# Mutating a minibinder against a Rieske domain-containing protein

The target is a Rieske domain-containing protein from Thermoleophilia.

Target sequence: MSTIGSDRELRLAASALPPAGEIRMVELGRHRIGLFRVGDEVHALADRCPHRGAPLCSAGDVVTGIERRPDGRLELGPAGALVRCPWHKWDFDIASGECVVEPRLRVRRYPVRHDGDDVVVSLDGGLDRP

Starting binder: DIEEEKEKLLKKLKEKYGITKNQVYSLVNDIAKFGEKDFEEIKKLHVKIYGLKDEEKAFKAMDEIFKYGLPIFLNQ

This is the structural model for those sequences.
């Protein structure tokens, strides 16, 4: 029993997780979900860009961005922390789901938890909308 | 149309400088986010992000994008 899922949860062995910089596509019910590794964390985003519905994860790219420090200087952001939409090249922060240039625009996130050597991706009851 | 112009310019930039589509859009997006006044700092960071081997060639590509390409790539 290496992987056991339900309509509400998908359990993955750690070996099924993507390496940094790559996107692993999974399905949970009708939800198409991209899995990402950023640093030591795993994140799950919907494969639907909130801008115009593009296949954000299945056709997008993981990229590294720039951030402004509190002192005003620019610096490199975390490696591979953004996903770029394939259609209009909008970048989204993988951890928060927020669009870089329009933070009120967000891609849907799915909860991810560690359970021993497994990772469990789940639908939030309040976020499980078509 | 404008999308055809973008692809044509991306092809020329790749042929002339070896810069990829992702590198071009990363630069354009950061200029749009932070402003043109920060271009020199943005340019230096982008050389680091992409590990560009020929820094002078990379700077020339980014200068051309900044001076010539912004109206094309930022046009909606």
């Amino acid at each position: 029993m290496s992987t056991i899922g339900s309509d509400r949860e998908l359990r993955l062995a750690a070996s099924a997780l993507p390496p940094a910089g790559e996107i692993r596509m999974v399905e949970l019910g009708r939800h198409r979900i991209g899995l990402f590794r950023v640093g030591d964390e795993v994140h799950a985003l919907a494969d639907r860009c909130p801008h115009r519905g593009a296949p954000l994860c299945s056709a997008g790219d993981v990229v590294t961005g720039i951030e402004r420090r509190p002192d005003g200087r620019l610096e490199l952001g975390p490696a591979g922390a953004l996903v770029r939409c394939p259609w209009h090249k909008w970048d989204f922060d993988i951890a928060s789901g927020e669009c870089v240039v329009e933070p009120r625009l967000r891609v849907r996130r799915y909860p991810v938890r560690h359970d021993g050597d497994d990772v469990v991706v789940s639908l939030d009851g309040g976020l499980d909308r078509p | 149309d404008i999308e055809e112009e973008k692809e044509k310019l991306l092809k020329k930039l790749k042929e002339k400088y070896g810069i990829t589509k992702n590198q071009v859009y990363s630069l354009v997006n950061d200029i749009a986010k932070f402003g043109e006044k920060d271009f020199e700092e943005i340019k230096k960071l982008h050389v680091k992000i992409y590990g560009l081997k020929d820094e002078e060639k990379a700077f020339k590509a980014m200068d051309e994008i900044f001076k010539y390409g912004l109206p094309i790539f930022l046009n909606q």

Every structure and binding effect described here is computed rather than measured.

## Mutant 1

Should the binder keep, gain or lose binding with p.Tyr25Gln, p.Asp38Val, p.Glu41Trp and p.Leu45Val? It is predicted to lose a great deal.

No reliable pose emerges. Originally, binder Tyr25 rests on target Lys89, Asp38 forms a salt bridge with target Arg68, and Glu41 and Leu45 meet target Leu74. Disturbing any of these could be costly.

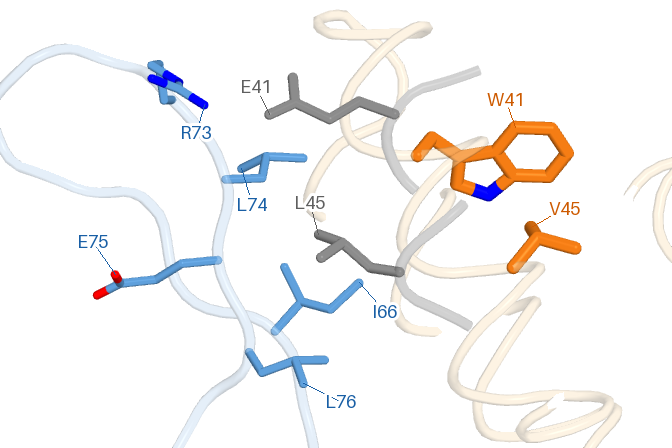
Mutations p.Leu45Val and p.Glu41Trp overlaid on the earlier pose, with old side chains gray, new ones orange, and target residues including Ile66, Leu74 and Leu76 blue. These views use one predicted model apiece and draw its polar contacts as dashes; the text counts only contacts that most of the models share.

## Mutant 2

Would p.Asn29Ser, p.Ile42Phe, p.Lys48Asn and p.Ile49Arg be a step backward? Yes, predicted binding worsens sharply.

This mutant cannot be placed confidently either. Serine may fall short of binder Asn29's hydrogen-bond partners, target Lys89 and Asp91, while arginine puts a charge where binder Ile49 meets the target's greasy Leu76.

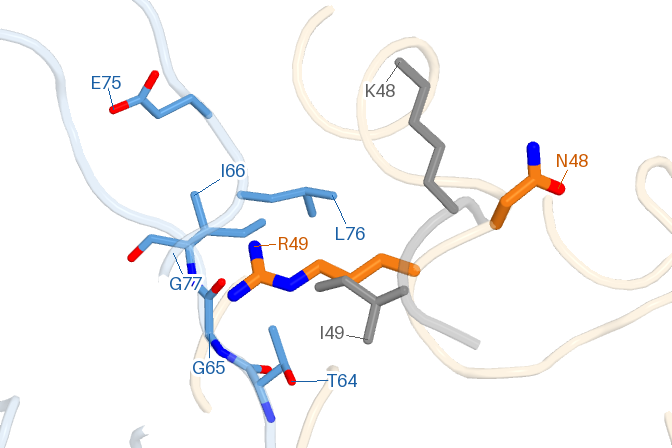
Mutations p.Ile49Arg and p.Lys48Asn overlaid on the earlier pose, near target Thr64 and Leu76.

## Mutant 3

How does a mutant with p.Asn29Ala, p.Asp30Glu, p.Lys33Arg and p.Ile42Trp fare? It is predicted to fare far worse than the current lead, still the starting binder.

With the pose uncertain, explanations are tentative. Alanine lacks binder Asn29's hydrogen-bonding amide, and tryptophan may crowd target Leu74.

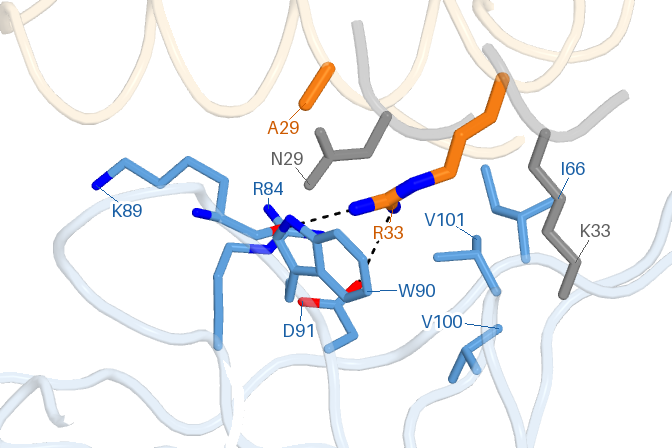
Mutations p.Lys33Arg and p.Asn29Ala near target Lys89, Asp91 and Val100.

## Mutant 4

Does p.Asp30Ser undermine what the current lead does well? No, predicted binding improves greatly, and this mutant takes the lead.

On helix 2, binder Asp30 presses against target Ile66, whereas serine only grazes it. Removing a charge from this hydrophobic surface probably avoids the cost of stripping away its water. Binder Asn29 also gains packing and a backbone hydrogen bond with target Asp91, and binder Tyr25 reaches target Arg84.

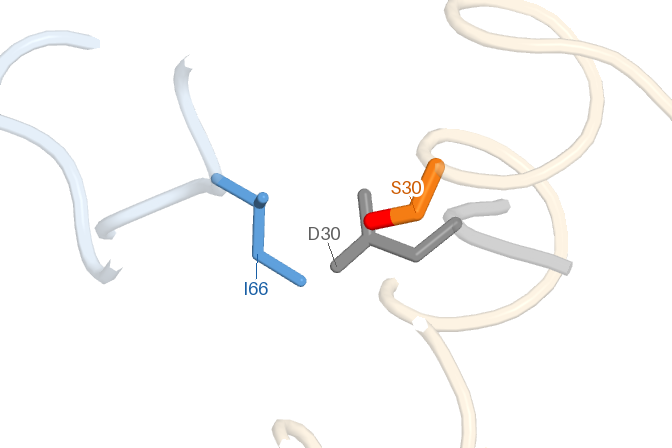
Mutation p.Asp30Ser beside target Ile66.

## Mutant 5

What happens to affinity with p.Asn22Ser, p.Phe34His, p.Asp38Arg and p.Ala61Gly? Predicted affinity falls.

The charge reversal on helix 3 is the likeliest cause: binder Arg38 faces target Arg68, replacing a salt bridge with neighboring positive charges. Its new hydrogen bond to the target's Gly72 backbone apparently cannot compensate.

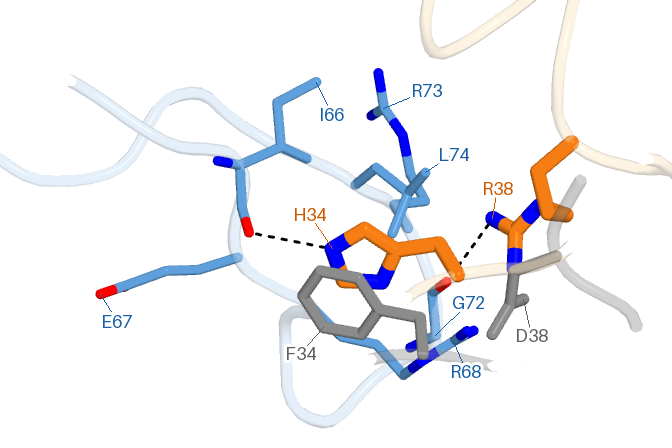
Mutations p.Phe34His and p.Asp38Arg near target Ile66, Arg68 and Gly72.

## Mutant 6

Is it true that p.Glu3Gln, p.Ala32Glu, p.Phe34Leu and p.Gln76Met leave binding about equal? No, modelled binding is weaker.

Binder Leu34 lacks the ring's packing against target Glu67 and Arg68, Glu32 brings a charge against target Val101, and Met76 lets go of target His51 and His88. Their effects cannot be separated.

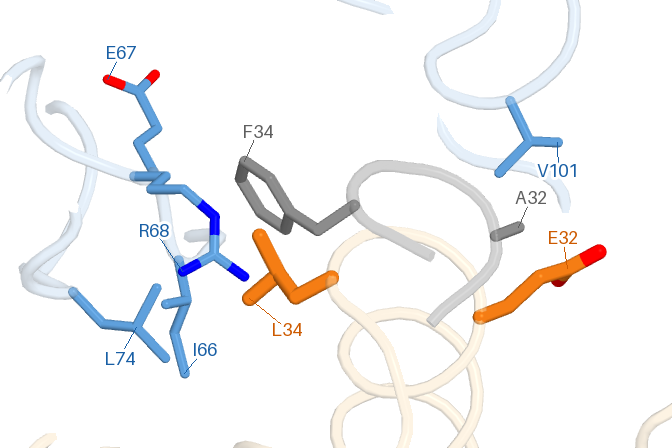
Mutations p.Phe34Leu and p.Ala32Glu near target Ile66, Leu74 and Val101.

## Mutant 7

Is p.Asp38Tyr expected to keep, gain or lose binding? It is expected to lose binding.

Tyrosine still touches target Leu74, but offers target Arg68 a hydrogen bond in place of a salt bridge, suggesting that the negative charge matters. Binder Asn29 also loses its recently gained contacts with target Asp91.

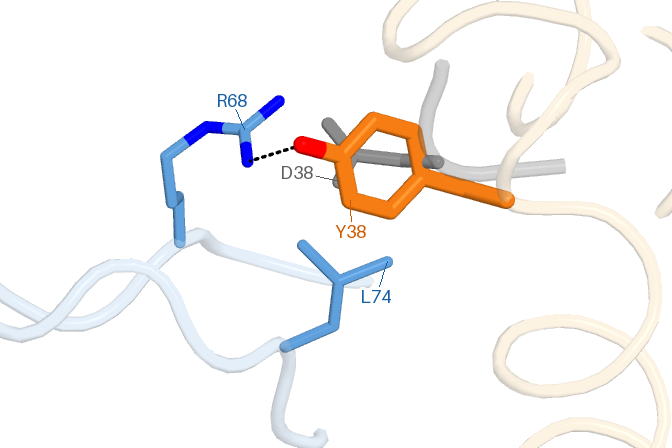
Mutation p.Asp38Tyr beside target Arg68 and Leu74.

## Mutant 8

Would p.Asp1Ser, p.Leu27Val and p.Ile49Leu set the binder back? No, they are a predicted step forward, and all are kept.

Only position 49, on helix 3, steadily touches the target. Leucine trades target Ile66 for Thr64 while keeping Leu76, which binder Leu45 and Lys48 now also meet. Its different branching may fit better, though the other mutations could contribute.

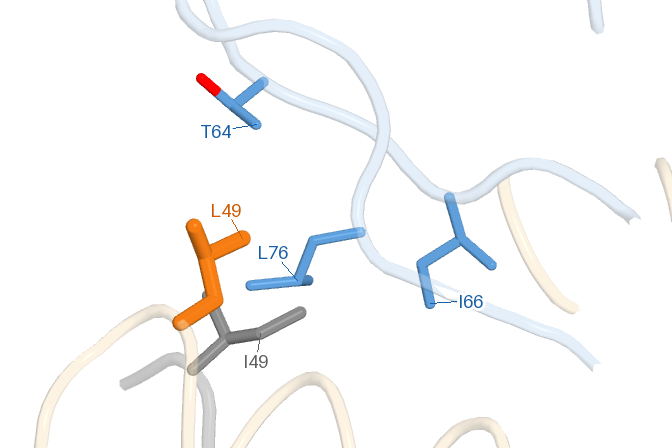
Mutation p.Ile49Leu among target Thr64, Ile66 and Leu76.

## Mutant 9

How do p.Asn22Ser, p.His46Leu, p.Ala61Gly and p.Glu64Tyr fare against the current lead? Together they are predicted to fare better, and all carry forward.

Binder Ser22 preserves the hydrogen bonding to target Arg84. Binder Leu46 meets target Ile66 as histidine did, perhaps as a better hydrophobic match. Positions 61 and 64 make no lasting target contact, and the contacts alone leave the gain unexplained.

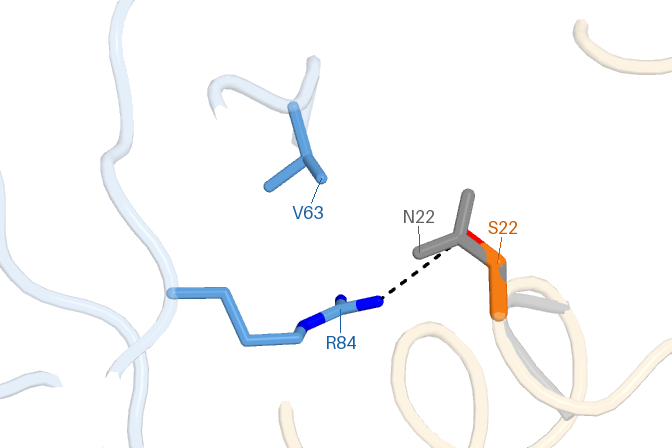
Mutation p.Asn22Ser near target Val63 and Arg84.

## Mutant 10

Does p.Leu46Ile undermine the current lead? No, it keeps pace in the predictions, but is not adopted.

Both side chains rest against target Ile66, and their matching size and greasiness probably make them interchangeable here.

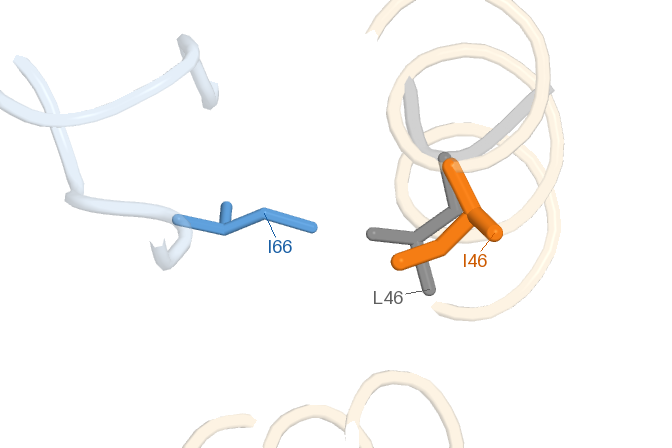
Mutation p.Leu46Ile beside target Ile66.

## Mutant 11

Where does affinity go with p.Tyr25Asp, p.Ser30Glu, p.Phe34Arg and p.Asp38Tyr? Computed affinity drops steeply.

The pose shifts. Binder Asp25 gains a salt bridge to target Lys89, but the bridge to target Arg68 disappears, along with much of binder Phe34's packing. Binder Glu30 also returns a charge to target Ile66, plausibly reviving the penalty that serine relieved.

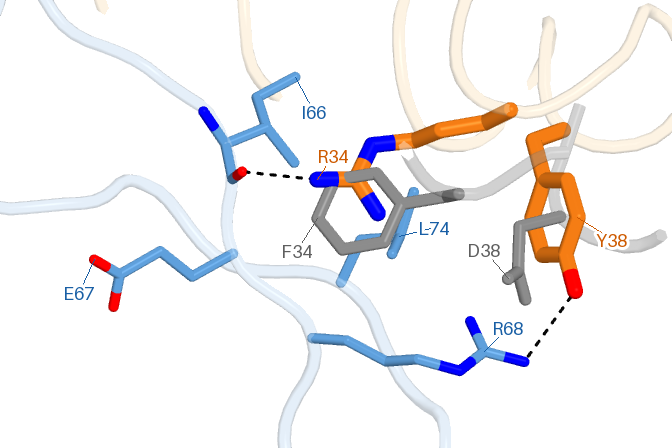
Mutations p.Phe34Arg and p.Asp38Tyr near target Ile66, Arg68 and Leu74.

## Mutant 12

Is it true that the p.Phe34His mutant and the current lead bind about equally? Yes, as modelled, and phenylalanine stays.

Histidine retains packing against target Ile66, Glu67 and Leu74 and adds a hydrogen bond to the Ile66 backbone. Either flat ring seems to serve, which further implicates p.Asp38Arg in mutant 5.

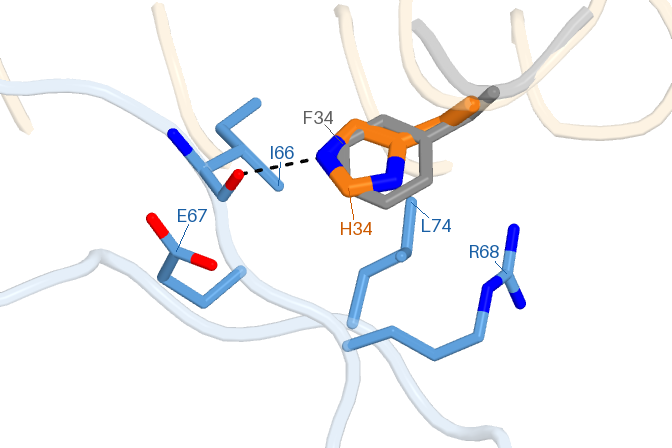
Mutation p.Phe34His among target Ile66, Glu67, Arg68 and Leu74.

## Mutant 13

Should the binder keep, gain or lose binding with p.Ser22Phe, p.Tyr25Phe, p.Glu41Phe and p.Leu46Val? It is predicted to keep it, and the current lead stands.

Binder Phe22 adds packing against target Asp61 and Val63, and Phe25 preserves tyrosine's contacts. Binder Phe41 and Val46 only skim target Leu74 and Ile66, respectively. Gains and losses may cancel.

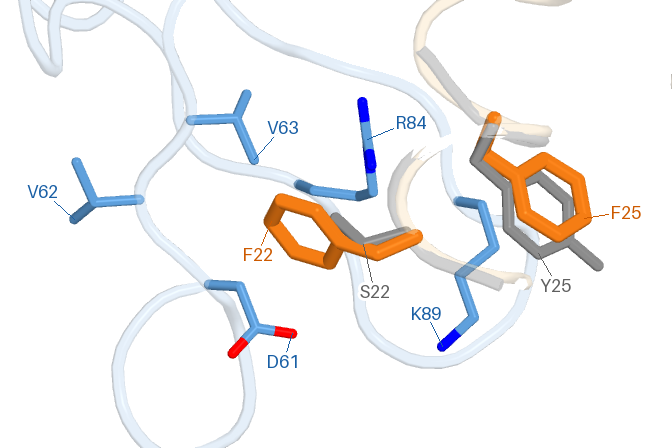
Mutations p.Ser22Phe and p.Tyr25Phe near target Val63, Arg84 and Lys89.

## Mutant 14

Would p.Ser22Pro, p.Phe34Ala and p.Leu49Trp be a step backward? Yes, a large one in predicted binding.

Alanine gives up the ring's packing along target Ile66, Glu67 and Arg68, and tryptophan loses target Thr64. Proline keeps the backbone hydrogen bond with target Arg84 but not serine's additional one. Each could contribute.

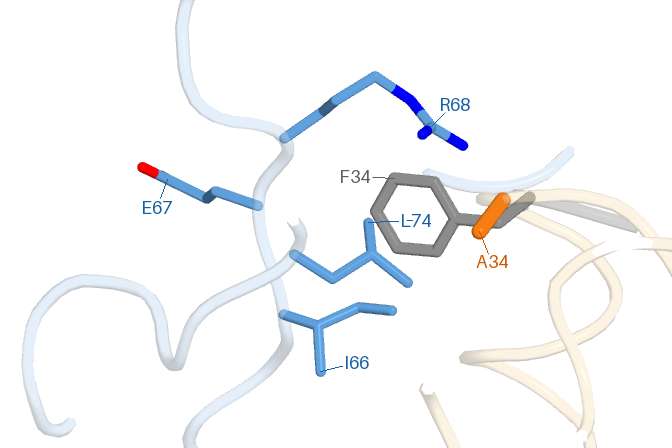
Mutation p.Phe34Ala near target Ile66, Glu67, Arg68 and Leu74.

## Mutant 15

How does a mutant with p.Glu41Lys, p.Leu49Met and p.Phe73Pro compare with the current lead? It is predicted to fare much worse.

Binder Met49 keeps leucine's partners. Binder Lys41 loses the hydrogen bond to target Leu74's backbone, but so does Phe41 in mutant 13. The contacts explain little, though proline may disrupt helix 4.

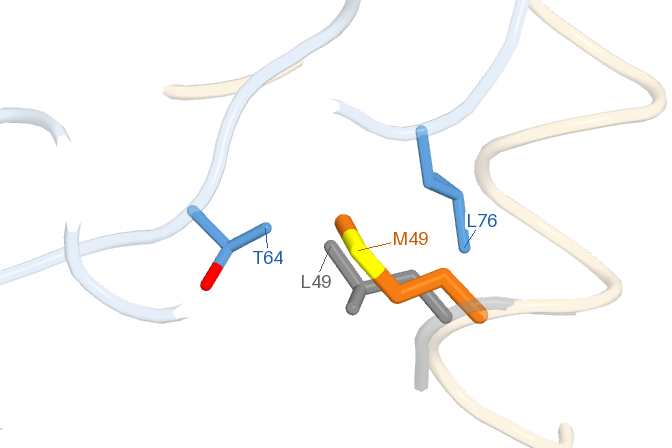
Mutation p.Leu49Met beside target Thr64 and Leu76.

## Mutant 16

Do p.Asp38Met, p.Glu41Asp, p.Leu46Tyr and p.Leu74Ile undermine the current lead? Yes, predicted binding weakens.

Methionine cannot form the salt bridge to target Arg68, and the shorter Asp41 hardly reaches target Leu74. Binder positions 32 and 74 also lose target Val101, so the cause may be shared.

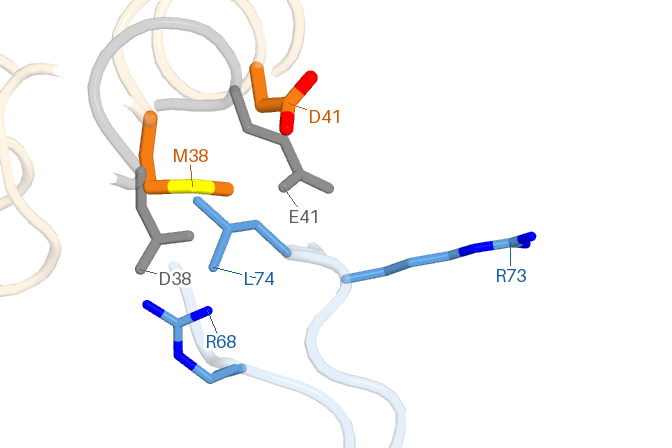
Mutations p.Asp38Met and p.Glu41Asp near target Arg68, Arg73 and Leu74.

## What this target wants

The best design is mutant 9, predicted to bind far better than the start. It carries p.Asp1Ser, p.Asn22Ser, p.Leu27Val, p.Asp30Ser, p.His46Leu, p.Ile49Leu, p.Ala61Gly and p.Glu64Tyr.

Final binder: SIEEEKEKLLKKLKEKYGITKSQVYSVVNSIAKFGEKDFEEIKKLLVKLYGLKDEEKAFKGMDYIFKYGLPIFLNQ

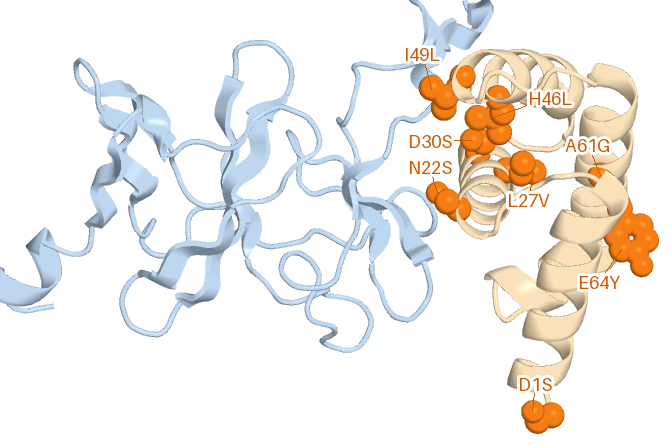
The final complex, with the target pale blue, the binder pale orange and side chains that differ from the start as orange spheres.

Binder helices 2 and 3 carry the modelled interface. The predictions favor aliphatic side chains at binder positions 42, 45, 46 and 49, covering target Ile66, Leu74 and Leu76, with a phenylalanine or histidine ring at 34 and a small, neutral serine at 30.

Around that patch, they favor binder Asp38 opposite target Arg68, an aromatic ring at 25 against target Arg84 and Lys89, and binder Asn29 bonded to the target backbone at Lys89 and Asp91. Binder positions 22 and 41 appear more tolerant.

Above all, the predictions argue against an acid at binder position 30 and against losing the acid at 38. More tentatively, since the evidence comes from combined mutations, they disfavor removing the ring at 34 or putting proline at 73 in helix 4.